Mutating a nanobody against a DUF3862 protein

The target was a DUF3862 domain-containing protein from Eubacteriaceae: MTKAQYDKITNGMTYDQVKQIIGSDGSKLSESTYKDAQGNTVNVQIFYWQGNGSSDSNANITFQGNTVASKSSYGLK

The starting binder was a 118-residue nanobody: QVQLVQSGGGLVQAGGSLRLSCAASVRSVNIQIMGWYRQAPGKQRELVADIYSNGNTIYADSGKGRFTISRDNAKNTVYLQMNRLKPEDTAVYYCHAIYNRRRPSLAWGQGTQVTVSS

In silico complex, binder last:
Amino acid sequence: MTKAQYDKITNGMTYDQVKQIIGSDGSKLSESTYKDAQGNTVNVQIFYWQGNGSSDSNANITFQGNTVASKSSYGLK
Amino acid sequence: QVQLVQSGGGLVQAGGSLRLSCAASVRSVNIQIMGWYRQAPGKQRELVADIYSNGNTIYADSGKGRFTISRDNAKNTVYLQMNRLKPEDTAVYYCHAIYNRRRPSLAWGQGTQVTVSS
């Protein structure tokens, strides 16, 4: 993942939209669920992508209810 | 390997407050995500809150408006302030961290009991 690709990712995007921007699948780091106020199960997934910088460069994207809720990166170029 | 050491927790009356802390054993590791999960007896472990190194936060609805997550990046420590506690908040609370030491890795804390009496 490049910095330019990372910057295009916004809250509300689906996983498939993110995959189209990056051009590859991420690695799932975590998955959990919780119940919302109506009792619906909400899925929370955290995905990792290797960055294009040093070996430590990467991005993590959190999906809540199948859409981007947050993102974080390190060392992207 | 990063170890997470939890503190805080205990017994509190409904309406009360508790603050949980969790510190990582190393300071030179970039810890991208820290957060809290909980597990009540007979239930699956569920997200409570996550906080990213840039300060972005995610809260599960069960604690939204009552719980506040924060972190001290210099100390690699995450905190969970829990206000207006309810008996339904009774669970073992686990901190977790996602960090990169050449590869992405996940660490869990030992767990701390929170018990909210009615």

The site lay mostly on the target's strands. It offered hydrophobic and aromatic side chains (Leu29, Tyr34, Ile46, Tyr48, Tyr74) alongside polar ones (Asn58, Asn60, Thr62, Gln64, Ser70, Lys71, Ser72), with Ser55 and Asp56 on a loop.

Numbering runs sequentially along each chain, without an antibody scheme. Every mutation was in the nanobody, whose binding loops are CDR1, CDR2 and CDR3. All structures and outcomes here were computed, and none was checked by experiment.

1. With N54G introduced in CDR2, predicted affinity held about steady. Glycine removed a polar side chain, but neither version could be placed reliably on the target, leaving no contacts to compare. The starting sequence remained the working design.

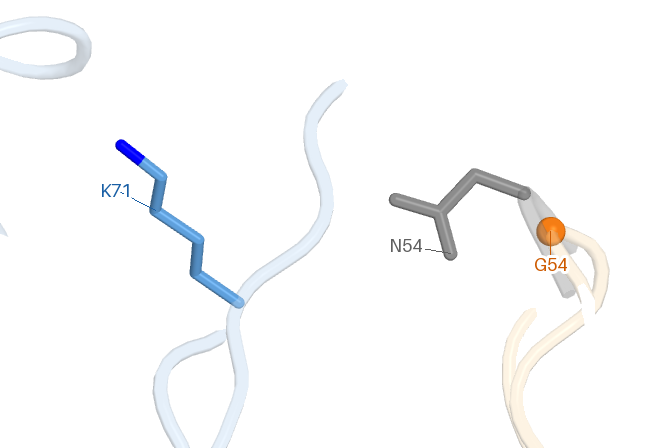
N54G near target Lys71, with the old side chain in gray, the new in orange and target residues in blue. In every panel, a dashed line is a polar contact in that particular model; only those that persist from model to model count as bonds in the text.

2. When P104V went into CDR3, predicted binding declined. Losing proline may have loosened the loop, though without a trustworthy model of either complex that was only a guess. Pro104 stayed.

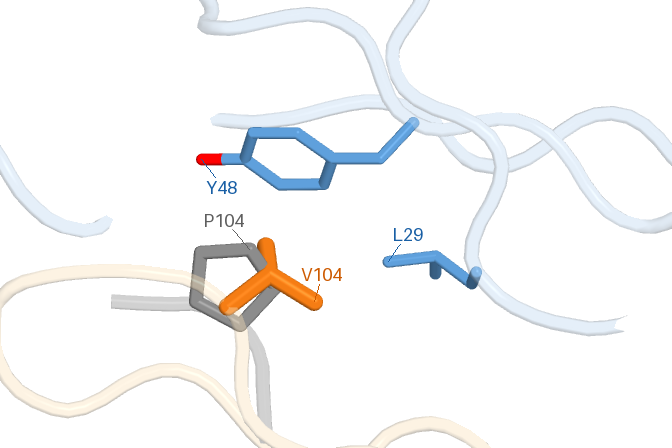
P104V with target Leu29 and Tyr48.

3. The sequence containing I33F, M34P and N100F was predicted to bind more loosely. It put aromatic rings into CDR1 and CDR3 and a backbone-restricting proline into CDR1. Its placement was still uncertain, so no contact explained the loss, and all three were dropped.

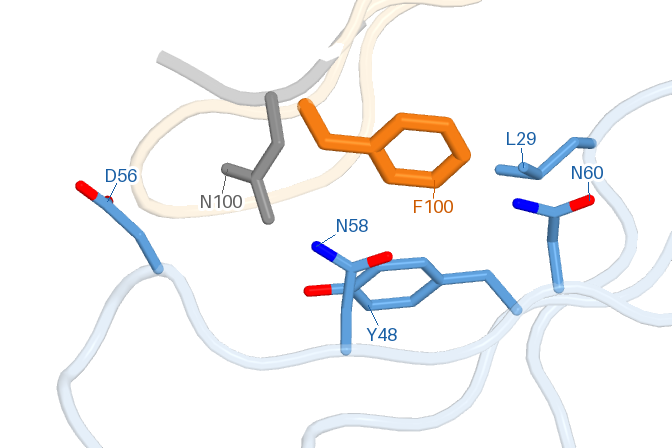
N100F with target Leu29, Tyr48, Asp56, Asn58 and Asn60.

4. S53D appeared highly beneficial to predicted binding. The nanobody now took a definite position, with Asp53 in CDR2 hydrogen bonding to target Ser72. A carboxylate reaches farther than serine's hydroxyl and accepts hydrogen bonds well, which plausibly anchored the loop. This became the working design.

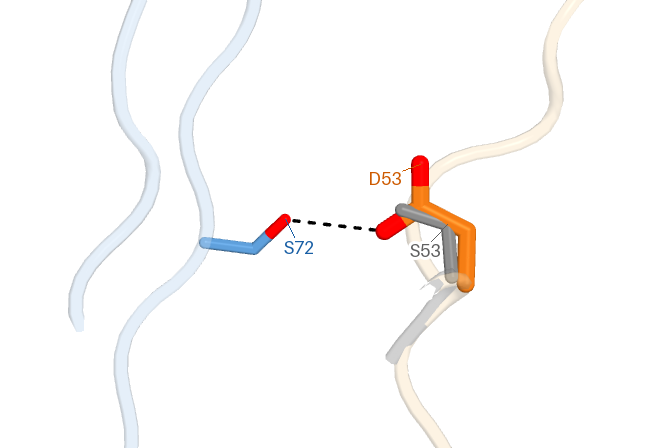
S53D with target Ser72.

5. Against the target, Q32L, Y59I, I98V and P104W made for a far worse predicted binder. Binder Gln32 had hydrogen bonded to target Asn58 and Asn60, and the backbone of binder Tyr59 to target Gln64. Binder Ile98 and Pro104 had both rested on target Leu29. The variant had no reliable placement and was discarded, with no single mutation identifiable as the cause.

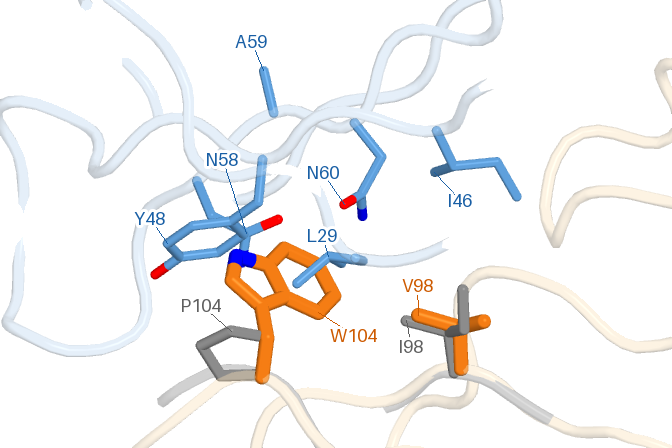
P104W and I98V laid onto the earlier design's pose, with target Leu29, Ile46 and Tyr48.

6. I33F, D50N, Y52L and P104S sent predicted binding far below that of the working design. Binder Tyr52 had hydrogen bonded to target Thr62 and lain across target Ser70 to Ser72, while binder Ile33 had sat against target Ile46 and Asn60. The altered nanobody no longer docked convincingly, so the blame could not be divided. None was kept.

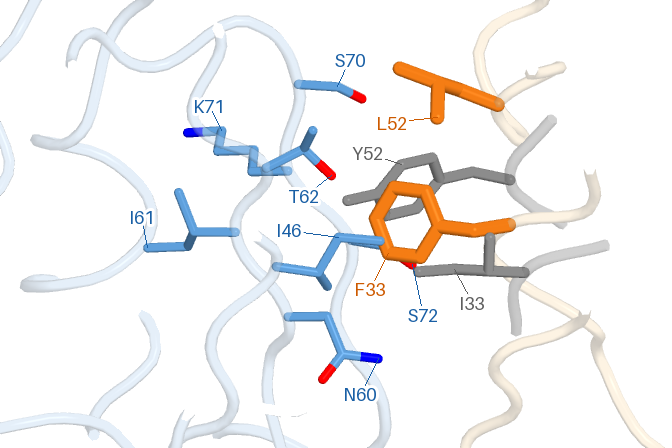
Y52L and I33F with target Ile46, Asn60, Thr62 and Ser70 to Ser72.

7. With S105E introduced, predicted affinity rose. Neither serine nor glutamate at this CDR3 position kept contact with the target, suggesting an indirect effect on the loop. Binder Arg101 gained backbone hydrogen bonds to target Tyr48 and Asn58 and packing against target Asp56. In the binder's CDR1, Gln32 lost its hydrogen bonds and Ile33 left target Asn60. S105E was carried forward.

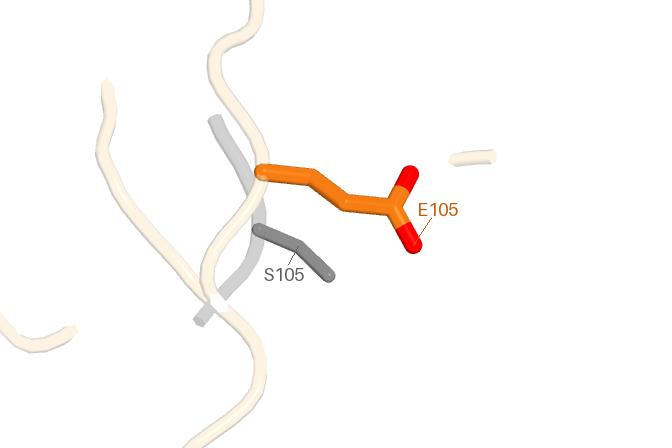
S105E, with no target residue close enough to draw.

8. When Y52M entered the working design, predicted binding declined sharply. The CDR2 tyrosine had packed against target Asn60, Ser70 and Ser72 and hydrogen bonded to the side chain and backbone of target Thr62. Methionine, lacking both ring and hydroxyl, touched only target Ser72, a loss that apparently went uncompensated in this sequence. Tyr52 stayed.

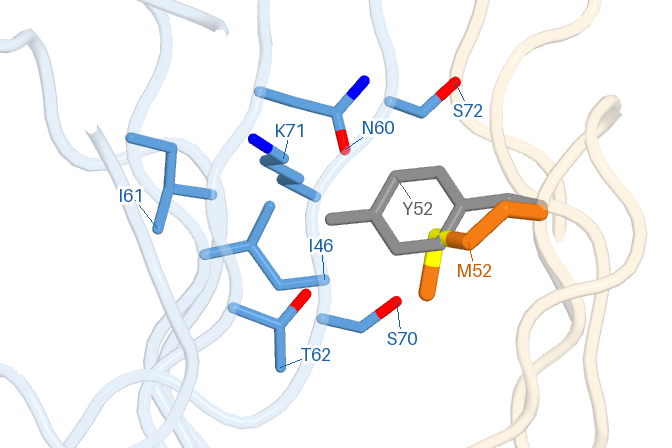
Y52M with target Asn60, Thr62, Ser70 and Ser72.

9. The sequence containing R101Y was predicted to bind much more loosely. Arginine had held CDR3 against target Tyr48, Asp56, Asn58 and Tyr74, whereas tyrosine found no lasting contact. Binder Arg102 also lost its backbone bond to target Tyr48, and binder Gln32 regained its earlier bonds, suggesting that round 7's rearrangement had been undone. The mutation was set aside.

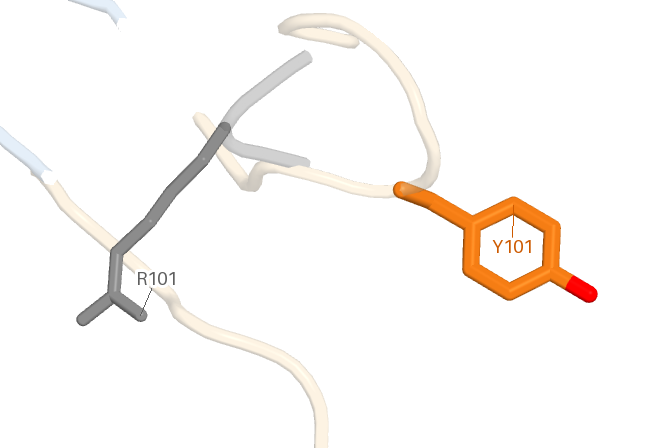
R101Y, with the old binder laid onto the new pose and no target residue close enough to draw.

10. I98L appeared strongly detrimental to predicted binding. Leucine at this CDR3 position still touched target Leu29 but traded target Ile46 for Asn60. Binder Tyr52 and Asn56 lost hydrogen bonds to the target backbone, so moving a methyl branch may have shifted CDR2 as well. Ile98 was retained.

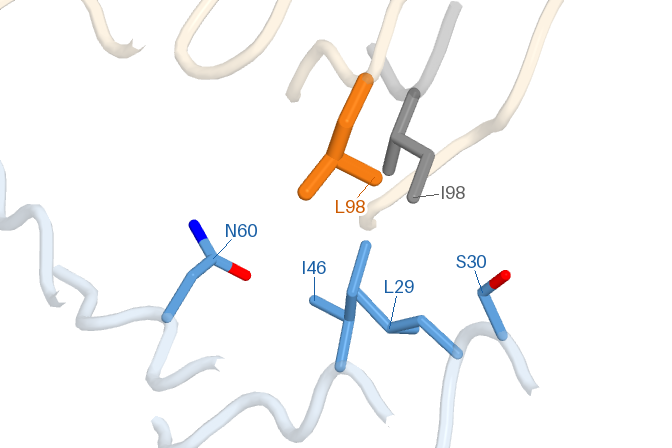
I98L with target Leu29, Ser30, Ile46 and Asn60.

11. N56Q, R101N and L106F made for a far worse predicted binder. Binder Gln56 added a hydrogen bond to target Ser70, and binder Phe106 settled against target Leu29. But binder Asn101 kept none of arginine's contacts, and neighboring Arg102 let go of target Tyr48 and Ser55. The CDR3 losses probably outweighed the gains, and the set was rejected.

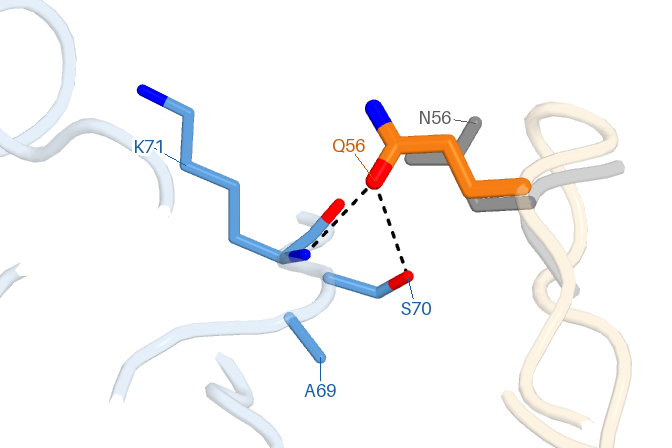
N56Q with target Ala69, Ser70 and Lys71.

12. N56R brought predicted binding down relative to the working design. The CDR2 asparagine had hydrogen bonded to the backbone of target Lys71, while arginine only grazed that residue and target Ser70. A long, positive side chain may fit poorly beside a lysine. Asn56 stayed.

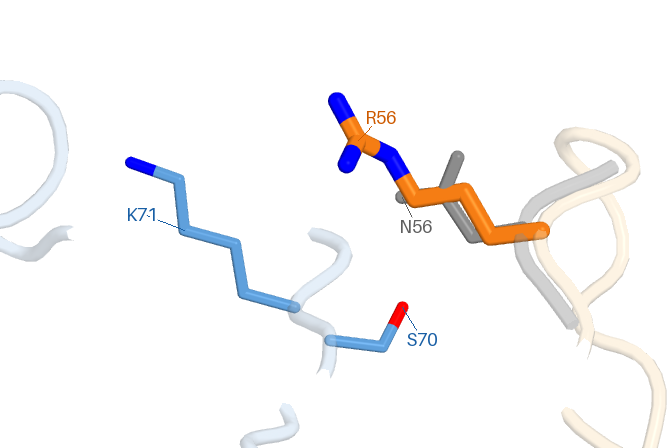
N56R with target Ser70 and Lys71.

13. With Y52M, I58V and R101Y introduced together, predicted affinity rose, although two of them had been very costly alone. Binder Met52 again touched only target Ser72, and Val58 in CDR2 kept target Thr62 while releasing target Ala69 and Ser70. This time binder Tyr101 packed against target Asp56, Asn58 and Tyr74, its backbone bonded to target Tyr48, and binder Ile33 returned to target Asn60. The smaller valine may have let the nanobody settle differently, but I58V was never tried alone. All three joined the working design.

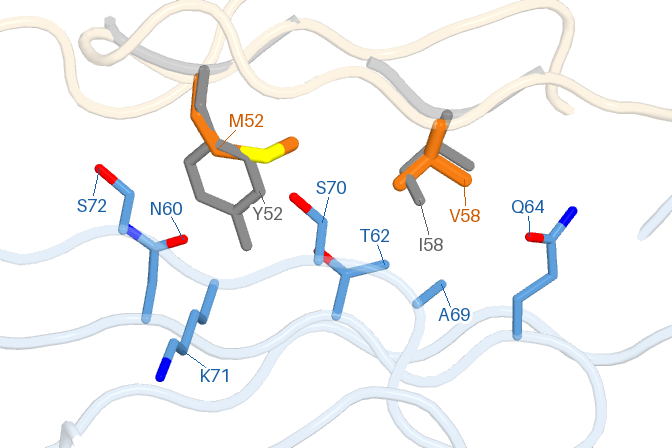
Y52M and I58V with target Thr62, Ala69, Ser70 and Ser72.

14. When V29A, D50V, M52L and L106Q were added, predicted binding improved. Binder Leu52 spread across target Ser70, Lys71 and Ser72. Binder Gln106 hydrogen bonded to the backbone of target Leu29, a residue the old leucine had merely brushed, and binder Asn56 gained a bond to target Ser70. Binder Ala29 and Val50 made no stable contact. All four were kept, their separate contributions unknown.

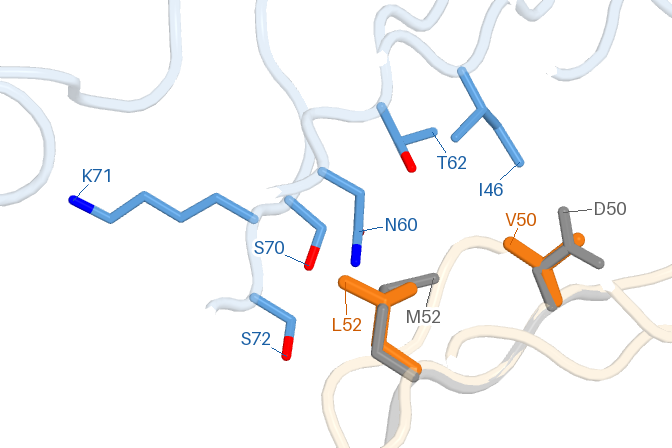
M52L and D50V with target Ile46 and Ser70 to Ser72.

15. The sequence containing Y101T was predicted to bind more loosely. Threonine preserved the backbone bond to target Tyr48 but lost the packing against target Asp56, Asn58 and Tyr74, probably for lack of reach. Binder Arg102 also lost its bond to target Tyr48. A new hydrogen bond from binder Asp61 to target Tyr34 evidently did not compensate, and Tyr101 stayed.

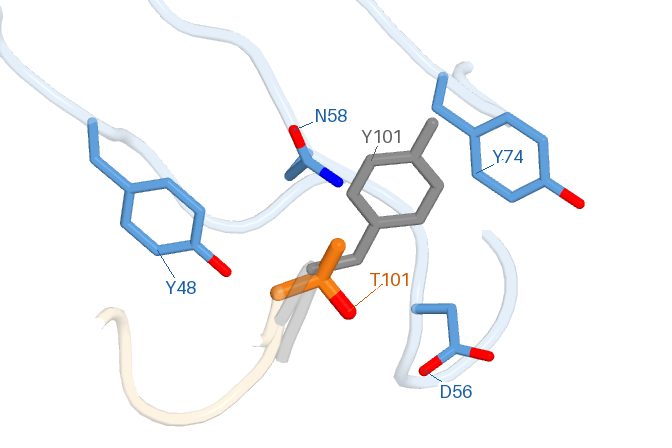
Y101T with target Tyr48, Asp56, Asn58 and Tyr74.

16. I33V, N56R, V58L and P104I appeared severely detrimental to predicted binding. All four replaced interface residues, including binder Val58, which had nestled against target Thr62, Gln64 and Ala69. No dependable complex emerged. N56R had already hurt alone, but its share here was unclear, and the set was dropped.

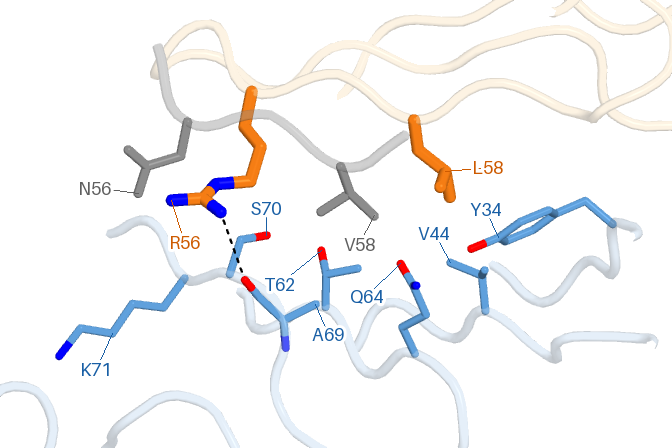
V58L and N56R with target Thr62, Gln64 and Ala69 to Lys71.

17. N30G, Y59V, I98L and Y101D made for a far worse predicted binder, one that could not be positioned with confidence. Aspartate in place of binder Tyr101 may have been repelled by target Asp56, and I98L had been costly before, but neither effect was isolated here. The working design stood.

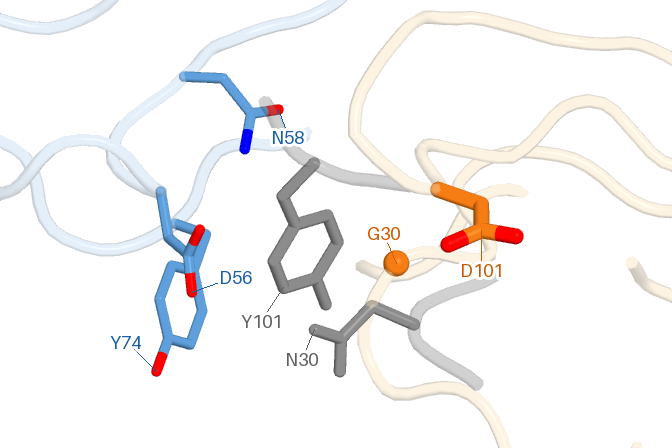
Y101D and N30G laid onto the earlier design's pose, with target Asp56, Asn58 and Tyr74.

The best design came from round 14 and was predicted to bind far better than the start. It carried V29A, D50V, Y52L, S53D, I58V, R101Y, S105E and L106Q: QVQLVQSGGGLVQAGGSLRLSCAASVRSANIQIMGWYRQAPGKQRELVAVILDNGNTVYADSGKGRFTISRDNAKNTVYLQMNRLKPEDTAVYYCHAIYNYRRPEQAWGQGTQVTVSS

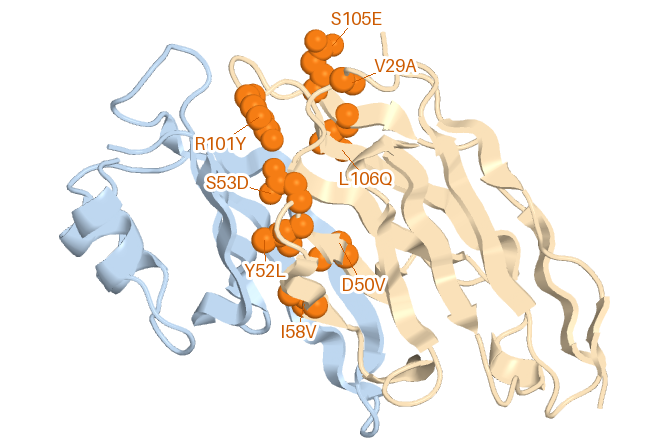
The final complex, with the target pale blue, the binder pale orange and side chains that differ from the start as orange spheres.

For this target, the predictions favored a CDR2 with short hydrogen-bonding side chains facing target Ser70 to Ser72. Binder Asp53 had the clearest support, with Asn54 and Asn56 bonding alongside it. Binder Leu52 supplied packing there, and a compact Val58 fitted against target Thr62, Gln64 and Ala69.

In CDR3, they favored a large side chain at 101 reaching target Asp56 and Tyr74, either arginine or tyrosine depending on CDR2, with the loop's backbone bonded to target Tyr48. Binder Ile98, Pro104 and Gln106 gathered around target Leu29, while Glu105 helped without a steady contact. Elsewhere, binder Ile33 covered target Ile46 and Asn60, and the nanobody's framework residues Glu46, Leu47, Ala60 and Asp61 packed around target Tyr34.

The predictions argued against arginine at binder position 56, leucine at 98, short side chains at 101 and replacing Pro104. They also favored judging CDR2 and CDR3 together, since mutations that failed separately could succeed in combination.